# Fitting an antibody to a TF-B3 domain-containing protein

The starting design was an antibody Fv that sat against a TF-B3 domain-containing protein from Saliceae, mostly through its heavy chain. All structures and binding effects described here were computed, and none was measured.

Target sequence: MEQVHLFTKKLKPTHISNALSVTTHALEAFPIPEGAHMMNFEAADATDNAWRFCLSTRLTGAYPKPVLLRSSWHRFVEQKGLAPEDRVVFFMERDGANDMIRVVLYYKD

Starting design: VH: QVQLVQSGAEVKKPGASVKVSCKGSGYNLKSSFMHWVRQAPGQRLEWIGEIQPTQGQTKYNQKFKGRVTLTVDISASTAYMELSSLRSEDTAVYYCARFMLMFSSHIWGQGTLVTVSS VL: DVVMTQSPLSLPVTPGEPASISCRSSQSLSLSGGNYNLNWYLQKPGQSPQLLIYGASLRASGVPDRFSGSGSGTDFTLKISRVEAEDVGVYYCMQTLEIPFTFGQGTKVEIK

In silico complex, binder last:
């Protein structure tokens, strides 16, 4: 199994109450369709529970402002009890026949 | 190798129920949503519903709401679709499918023919 | 429900000729100009459907580059630049914008 890092975020209060902003560098790892600005994807958490997220890559001004939309991200935040300073890591698991995205949490304590 | 292997063909009378199984191998069944799709003879593919495996949350095509139940037995690595109050119009091949909405790793079962006849 | 309409419904082809299949949705599949809520599948005779194109334009792994997808909003096209005998079967578009996910009627491609 090969792991390919997608992005890591240390959560801020706005990430808890709203959408999760991601770096534009993270877009390089996603297979974004040409011209597309939004993509649904699934990720499994550390206990293998499946979650559905929506990545928005809409350009704002000169640069993309990629986010995970609040409508999908907020349910994850609530169910996992995420708070500011917690970290989330998204990465791709590759085994040649079955690729998937994994989301792992690191709680600040 | 990732596979979805479905139960065999069924012949049912109108008013009966059918329960089709879909066994996943090569991955942990709870790590992705399971979808069900059917195809009646000469008709288009028709989405029946989806299930989130761990919490059992389901969404159904309203056409089938009230007659269809999707379940997953995680320990058996098997998803089930039960369709009740069968009619002749329910004669179709029923597929389970794993749709990875961002990736090309879409896997379909081989299909299960359900024939409803008097 | 989003209604998907394909044309043509039957497409006899000679090997080596190009082919084009249209798919139209009853409402826009694009959010903010994006086009990734549409997939194309091929169902070869006697087989389960297999993914050809996802996100309107991305080829699935192992799909030959003679297959291409394009379109936006409500109008989408699958093109085969040079049809081969192994390409026979029924082609379906499917929208993934909203539940229920819905398919087009299918386009039967056959050798003539």
């Amino acid at each position: 199994m090969e792991q390919v890092h997608l992005f890591t975020k240390k959560l801020k209060p706005t990430h808890i109450s709203n959408a999760l902003s991601v770096t534009t560098h993270a877009l390089e790892a996603f297979p974004i369709p040409e011209g597309a600005h939004m993509m649904n994807f699934e990720a499994a958490d550390a206990t293998d529970n499946a979650w559905r997220f929506c990545l928005s890559t809409r350009l704002t001004g000169a640069y993309p402002k990629p986010v995970l939309l609040r409508s999908s991200w907020h349910r994850f935040v609530e169910q996992k009890g995420l708070a500011p300073e917690d970290r989330v890591v998204f990465f791709m698991e590759r085994d040649g026949a079955n690729d998937m995205i994994r989301v792992v949490l690191y709680y600040k304590d | 190798q990732v596979q979805l292997v479905q139960s065999g063909a069924e012949v049912k009378k109108p008013g009966a129920s059918v329960k089709v199984s879909c066994k996943g191998s090569g991955y942990n069944l709870k790590s992705s949503f399971m979808h069900w799709v059917r195809q009646a003879p000469g008709q288009r593919l028709e989405w029946i519903g989806e299930i989130q495996p761990t919490q059992g949350q389901t969404k159904y095509n309203q056409k089938f709401k009230g007659r269809v139940t999707l379940t997953v037995d995680i320990s058996a690595s098997t998803a089930y679709m039960e369709l009740s109050s069968l009619r002749s119009e329910d004669t179709a091949v029923y597929y389970c499918a794993r749709f990875m909405l961002m990736f090309s790793s879409h896997i379909w079962g081989q299909g299960t023919l359900v024939t409803v006849s008097s | 429900d989003v209604v998907m309409t394909q044309s043509p419904l039957s497409l006899p082809v000679t090997p080596g000729e190009p082919a084009s299949i249209s798919c139209r949705s009853s409402q826009s599949l694009s959010l903010s100009g994006g086009n990734y809520n549409l997939n194309w599948y091929l169902q070869k005779p006697g087989q389960s459907p297999q993914l050809l194109i996802y996100g309107a334009s991305l080829r699935a792994s192992g799909v030959p580059d003679r297959f291409s997808g394009s379109g936006s909003g409500t109008d989408f096209t699958l093109k085969i630049s040079r049809v081969e005998a192994e390409d026979v079967g029924v082609y379906y578009c499917m929208q993934t914008l909203e539940i229920p996910f819905t398919f087009g009627q299918g386009t039967k491609v056959e050798i003539k």

Numbering runs sequentially along each chain. Antibody residues are labelled heavy or light, and all others belong to the target.

CDR-H3 supplied a hydrophobic centre, with heavy M102 against target F30, P31, M39 and F41, and heavy F103 against M92, M100 and I101. CDR-H1 and CDR-H2 followed the target from T47 to R52, where heavy E50 formed a salt bridge. CDR-L1 lay beside H37 to M39.

Each mutant was built from, and compared with, the best design so far, called the parent sequence.

## The hydrophobic centre and its rim

The first mutant combined heavy M102G + light N35S + light Y36N. Heavy M102 had occupied the F30 patch, light N35 had grazed A36, and light Y36 had rested on M38 and M39. Its predicted grip on the target was looser than before. No reliable pose emerged, so the cause was uncertain, though removing two large side chains plausibly cost hydrophobic contact.

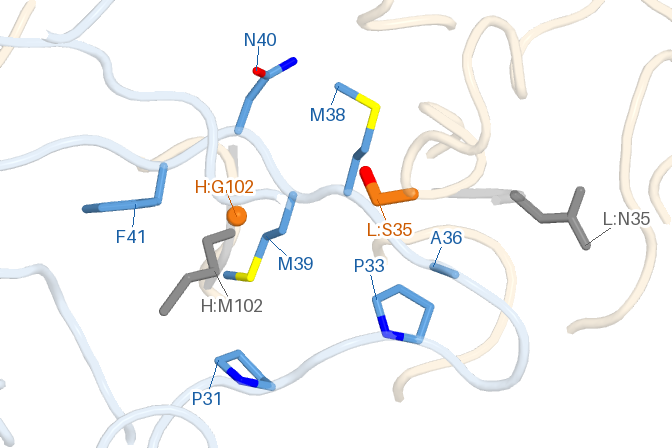
Heavy M102G + light N35S near target P31, A36, M39 and F41, with old side chains gray, new ones orange and target residues blue. Only one of the repeated predictions is pictured each time, with dashes for its possible hydrogen bonds; the text follows the consensus of the predictions, so the two can differ.

Heavy N28T replaced an asparagine that touched and hydrogen-bonded to target D48. Predicted binding stayed about level, and the parent sequence was retained. Threonine kept the contact without the hydrogen bond, suggesting that this bond contributed little.

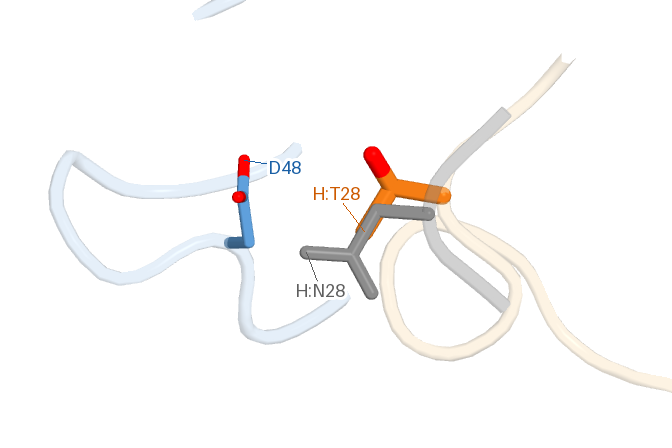
Heavy N28T beside target D48.

Next came heavy Q52N + heavy S105N + light G33L. Heavy Q52 had bonded to the A50 backbone, while heavy S105 had brushed A97 to D99 and light G33 had skimmed G35 and H37. The complex was predicted to hold together more tightly, and this mutant became the parent sequence. Heavy N52 kept the A50 bond, heavy Q55 gained one there, and heavy N105 reached the D99 backbone. Light L33 made only slight contact, so the added hydrogen bonds seemed the likelier explanation, though no substitution was isolated.

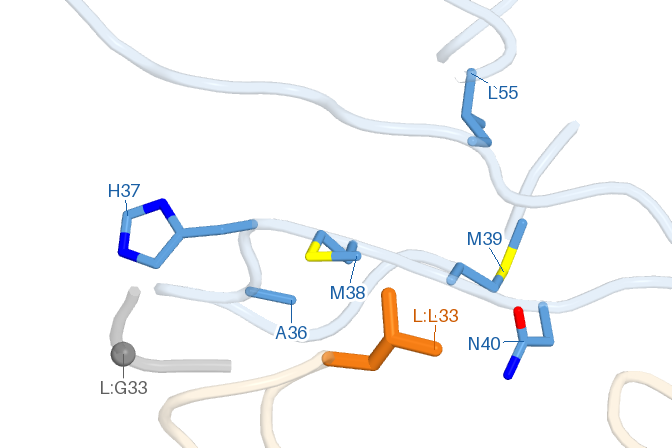
Light G33L near target A36, H37 and M38, with the old binder laid onto the new pose.

## CDR-H2 and the helix at target R75

In heavy Q55N + heavy Q57E + light L33G, both glutamines had hydrogen-bonded to R75. Heavy Q55 had also engaged W51 and the A50 backbone, and light L33 had grazed A36 and H37. Versus the parent sequence, the mutant was predicted to bind about equally well and was not kept. Heavy E57 formed a salt bridge with R75, light G33 bonded to H37 and heavy T54 to A50, but the shorter heavy N55 lost its predecessor's bonds. Gains and losses may have cancelled.

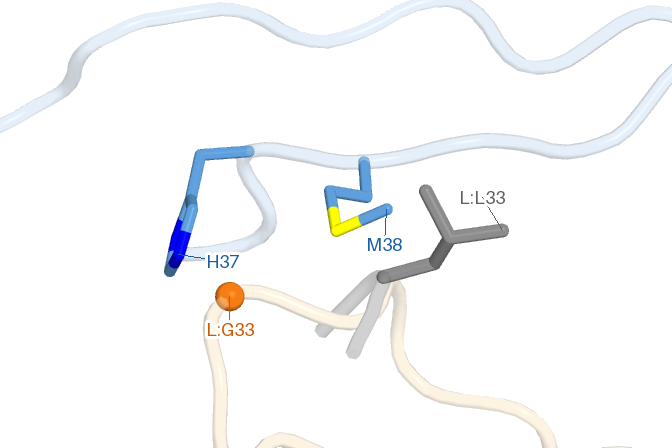
Light L33G near target H37 and M38, with the old binder laid onto the new pose.

Heavy N28T + heavy T54S + heavy Q57E + light Y36N changed residues that had contacted, respectively, D48, N49, R75, and P33 with M39. Relative to the parent sequence, this mutant was expected to bind better, and it was carried forward. Heavy T28 still touched D48, heavy S54 added a bond to the A50 backbone, and light N36 only brushed E34. Heavy E57 again paired with R75, and that charge pairing may have paid off now that heavy Q55 was intact.

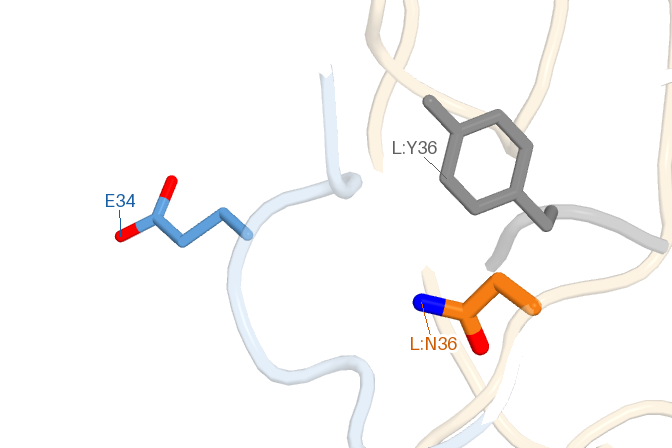
Light Y36N near target E34, with the old binder laid onto the new pose.

## Around target E42

Heavy M100S shortened a methionine that only grazed D99. The mutant's predicted grip was tighter than before, making it the parent sequence. Serine made faint contact with E42, while CDR-L1 lost contacts with H37 and M38. The gain belonged to this lone substitution, but the contacts did not explain it. A small polar group may simply have suited the acidic surroundings better.

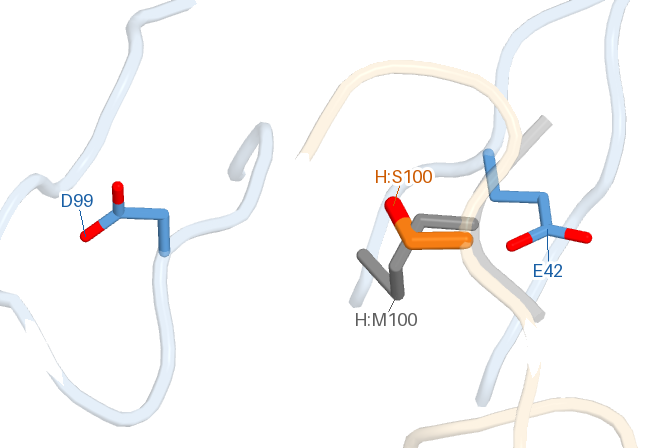
Heavy M100S near target E42 and D99.

Heavy K30N + heavy F33H + heavy Q55Y altered a lysine contacting T47, D48 and A50, a ring lying against E42, A50 and R52, and the glutamine linking A50, W51 and R75. Predicted binding dropped sharply. Heavy N30 kept only the backbone bond to A50, and heavy H33 bonded to E42 but left A50. Heavy Y55 lay against N49 and W51 without the glutamine's hydrogen bonds. The new contacts apparently could not replace those lost along this strand.

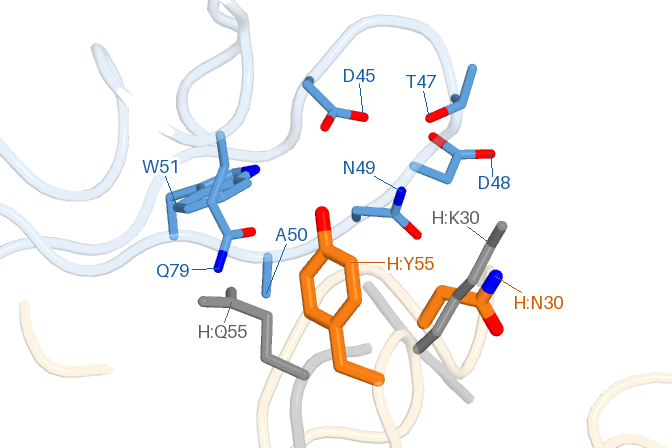
Heavy K30N + heavy Q55Y along target T47 to W51.

## CDR-L1 and the base of CDR-H3

In light S32N + light N35G + light F101W, the serine had skimmed M38, the asparagine had brushed P31, P33 and M39, and the phenylalanine had no lasting target contact. The modelled complex was tighter than that of the parent sequence, and all three substitutions were adopted. Light G35 made a backbone-to-backbone hydrogen bond with M38, while light N32 and light W101 added no contact. Heavy G26 and heavy R98 gained bonds to N98 and A97, respectively. Glycine's flexibility may have let CDR-L1 meet the strand, though its contribution was not isolated.

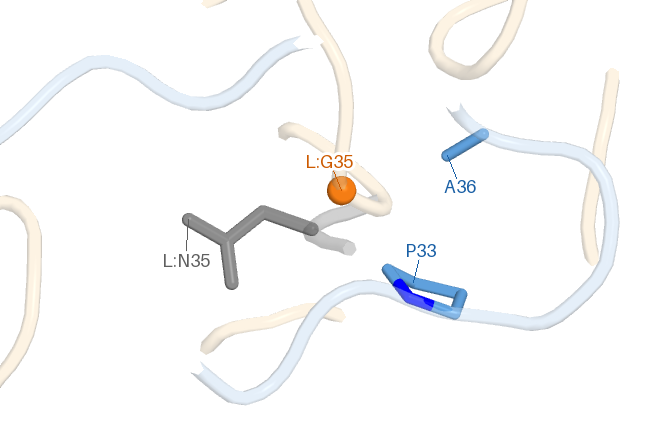
Light N35G near target P33 and A36, with the old binder laid onto the new pose.

The next mutant was heavy S31K + heavy R98N + light L33W + light L58H. Heavy S31 had bonded to the D48 backbone and heavy R98 to A97 and N98, while light L33 had grazed M38 to N40 and light L58 had grazed P31. Versus the parent sequence, it was predicted to bind far worse. The pose shifted, with light W33 against A29 to P31 and both heavy N98 and light H58 disengaged. Heavy K31 sat near target R102, so charge repulsion may have compounded the lost hydrogen bonds.

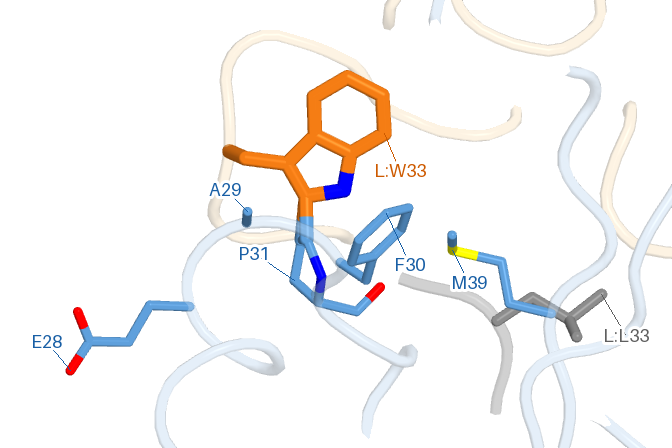
Light L33W near target A29, F30 and P31, with the old binder laid onto the new pose.

Heavy M102G + light N32G + light E98Q replaced the methionine nestled among F30, M39, F41 and I101, an asparagine brushing M38, and a glutamate with no regular partner. Relative to the parent sequence, the mutant was expected to bind far worse. Heavy G102 only skimmed P31, M39 and N40, neither light-chain replacement engaged the target, and the recently gained bonds to A97 and N98 disappeared. Emptying the hydrophobic patch was the likeliest cause.

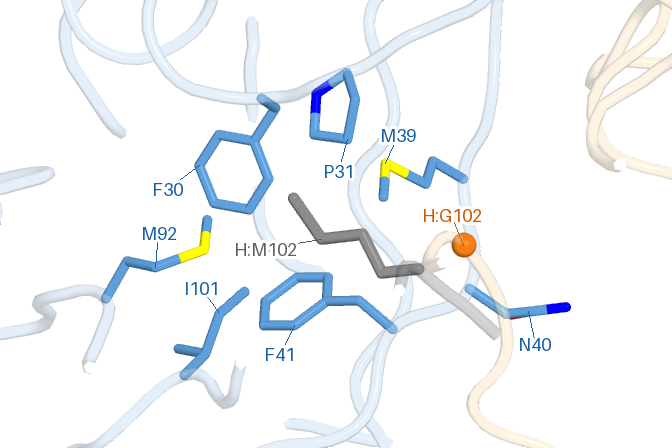
Heavy M102G among target F30, M39, F41 and I101.

## The heavy-chain loops and their light-chain neighbours

Heavy S32D + heavy E57R + light N36P changed a serine grazing A50, the glutamate paired with R75, and an asparagine grazing P33. The predicted grip was far looser than before. The antibody took a different pose, with heavy D32 near the similarly charged D99, heavy R57 just reaching E2, and light P36 out of steady contact. Reversing the charge that had faced R75 and placing an acid near another acid both plausibly hurt.

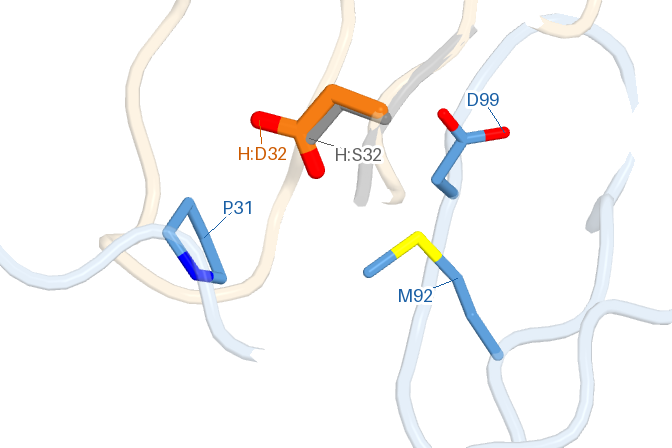
Heavy S32D near target P31, M92 and D99, with the old binder laid onto the new pose.

In heavy S54K + heavy F103N + light L33M + light G34N, the serine had engaged N49 and A50, and the phenylalanine had covered M92 and D99 to I101. Light L33 had skimmed M38 to N40, and light G34 had bonded to the M38 backbone. Predicted binding dropped. In a shifted pose, heavy K54 bonded to T47, light M33 paired with the H37 and M38 backbone, and light N34 touched M38. Heavy N103 only brushed D99, suggesting that these additions could not make up for the ring's hydrophobic contact.

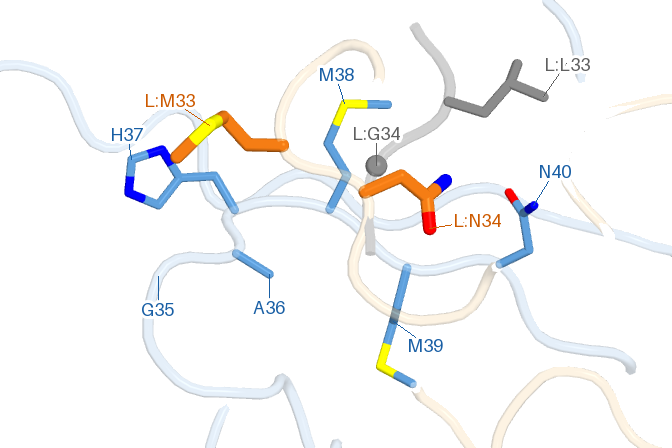
Light L33M + light G34N near target H37 and M38, with the old binder laid onto the new pose.

Heavy Q55S + heavy M102G + light L33G shortened the glutamine at A50, W51 and R75, the methionine in the F30 patch, and the leucine beside M38 to N40. The modelled complex was less tight than that of the parent sequence. Heavy S55 lost touch with the target, and both glycines made only faint contact. The pose shifted, bringing heavy F103 onto P31 and light L58 onto P33, which may have partly offset the missing methionine.

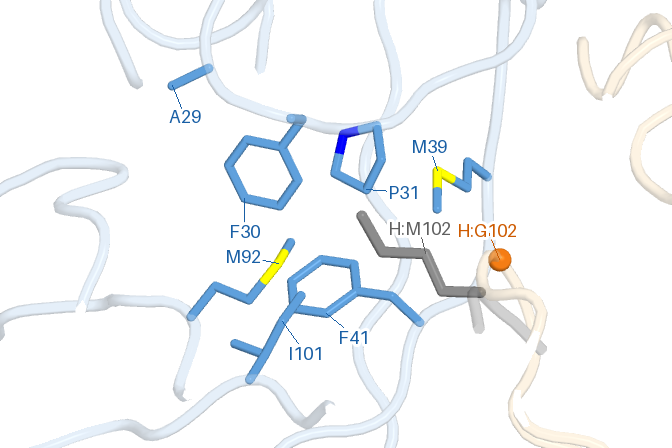
Heavy M102G near target F30, P31, M39 and F41.

Heavy S31G + heavy N52R + light L33Y + light G34P replaced a serine bonded to D48, an asparagine bonded to A50, the leucine skimming M38 to N40, and a glycine bonded to M38. Versus the parent sequence, predicted binding was far worse. Both heavy positions kept their bonds, and light Y33 engaged M39 and N40. However, heavy R52 approached the positive R75, and heavy S54 and heavy Q55 lost their A50 bonds. Light P34, lacking a backbone NH, touched P33 instead of bonding to M38. Repulsion and disrupted backbone bonding probably both contributed.

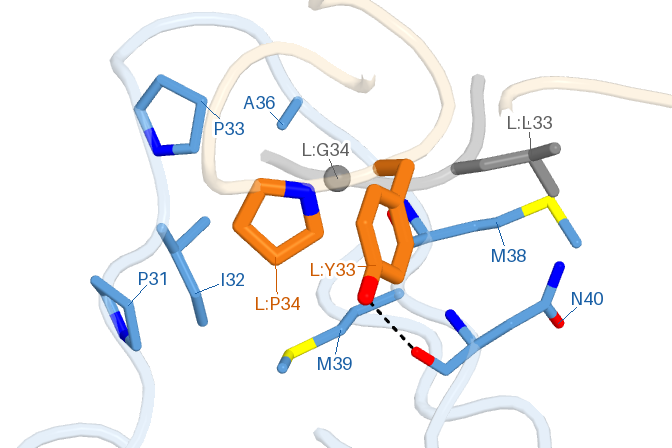
Light L33Y + light G34P near target P33, M39 and N40, with the old binder laid onto the new pose.

Heavy F33L + heavy S54D + heavy M102T changed the ring over E42, A50 and R52, the serine at N49 and A50, and the methionine in the F30 patch. Relative to the parent sequence, the mutant was expected to bind far worse. It could not be placed reliably, leaving its contacts unknown. Smaller side chains at two packing sites, or a new acid not far from D48, were possible causes.

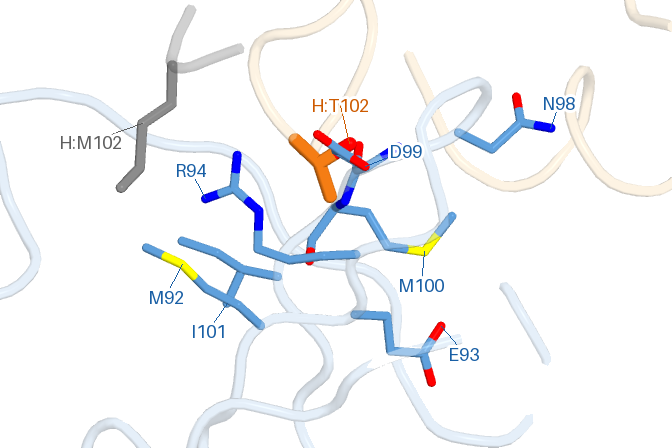
Heavy M102T near target M92, M100 and I101, with the mutant laid onto the earlier design's pose.

In heavy Q55Y + heavy R98D + light L33K, the glutamine had bonded to A50 and R75, the arginine had bonded to A97 and N98, and the leucine had brushed M38 to N40. The predicted grip was far looser than before. No dependable pose was available to explain it, although disturbing hydrogen bonds at separate edges of the interface could have been costly.

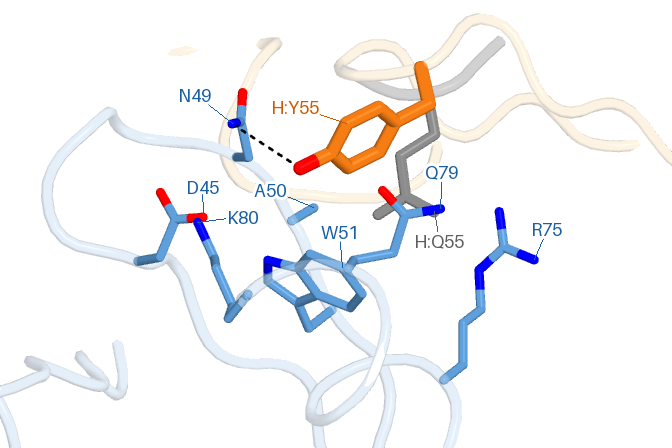
Heavy Q55Y near target A50, W51 and R75.

## Along target H37 to E42

Light L33G + light A56V replaced the leucine grazing M38 to N40 and an alanine with no lasting target contact. Predicted binding rose, and the mutant became the parent sequence. Light G33 paired with the backbone of H37 and M38, heavy L101 gained a backbone bond to E42, and light V56 stayed disengaged. Glycine may have eased the loop against the strand. Yet light L33G had also appeared in level and weaker mutants, so any benefit seemed to depend on context, and an indirect role for the valine remained possible.

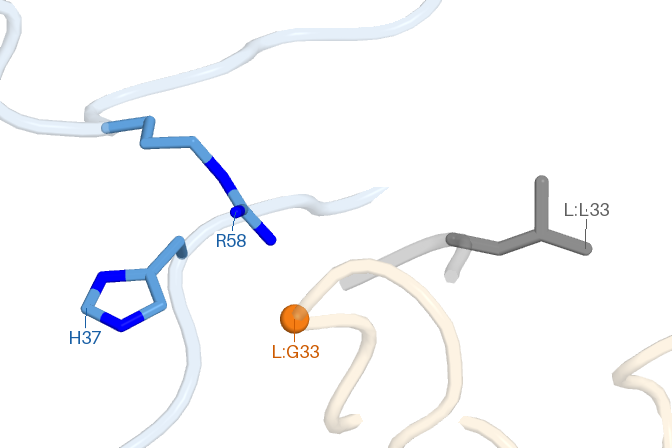
Light L33G with target H37 and R58, with the old binder laid onto the new pose.

Heavy Q55S + heavy S100M + heavy M102G + light N32G changed residues that had, respectively, bonded to R75, grazed E42, filled the F30 patch and brushed M38. The modelled complex was far less tight than that of the parent sequence. Heavy S55 let go of R75, the other replacements made only slight contact, and bonds from heavy G26 to N98 and heavy R98 to A97 vanished. Restoring methionine at heavy position 100 apparently could not compensate for removing it at heavy position 102.

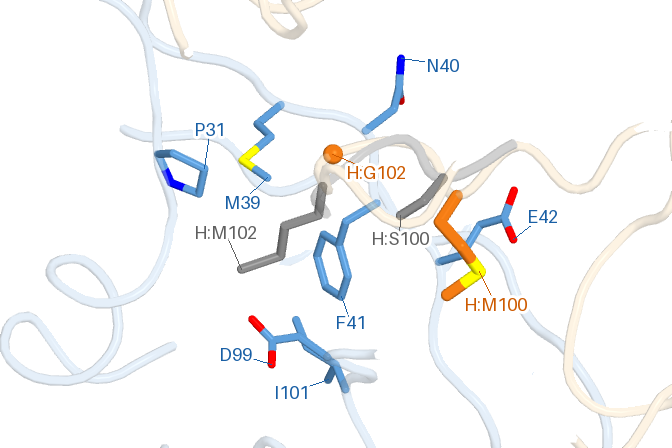
Heavy M102G + heavy S100M near target M39, F41, E42 and D99.

## What the target wants from a binder

The best design was the light L33G + light A56V mutant, predicted to bind far better than the start and with a confidently modelled interface. It carried heavy N28T + Q52N + T54S + Q57E + M100S + S105N and light S32N + N35G + Y36N + A56V + F101W. Light position 33 had returned to its original glycine.

Final design: VH: QVQLVQSGAEVKKPGASVKVSCKGSGYTLKSSFMHWVRQAPGQRLEWIGEINPSQGETKYNQKFKGRVTLTVDISASTAYMELSSLRSEDTAVYYCARFSLMFSNHIWGQGTLVTVSS VL: DVVMTQSPLSLPVTPGEPASISCRSSQSLSLNGGGNNLNWYLQKPGQSPQLLIYGVSLRASGVPDRFSGSGSGTDFTLKISRVEAEDVGVYYCMQTLEIPWTFGQGTKVEIK

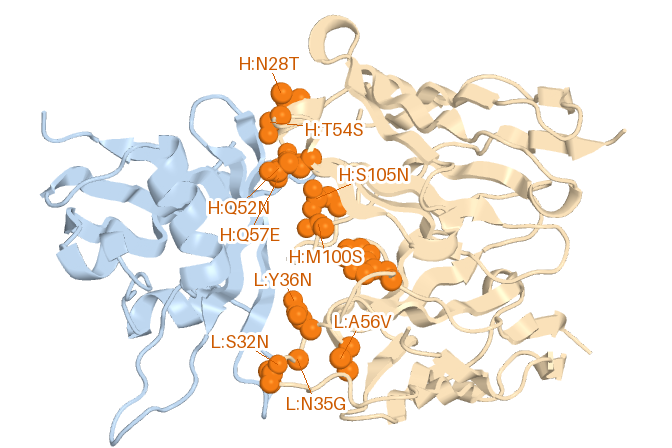
The final complex, with the target pale blue, the binder pale orange and side chains that differ from the start as orange spheres.

The predictions favored large hydrophobic side chains at the centre: heavy M102 in the F30 patch, heavy F103 against M92 to I101, and heavy F33 over E42, A50 and R52, with the unvaried heavy L101 alongside. Every mutant replacing one of the first three fared worse, though always with other substitutions present.

Around that centre, they favored compact polar residues that reached the target's backbone, with heavy N52 and heavy S54 at A50 and heavy N105 at D99. They also favored keeping heavy K30 and heavy S31 by T47 and D48, heavy Q55 at R75, and heavy R98 at A97 and N98. Acids faced the target's arginines, heavy E50 at R52 and heavy E57 at R75. Serine beat methionine at heavy position 100, the only gain traced to a single substitution, and a glycine-rich CDR-L1 appeared to suit the backbone of H37 and M38.

The predictions disfavored combinations that hollowed out the hydrophobic centre, put proline in CDR-L1, or brought positive charge near R75 or R102 or negative charge near D99.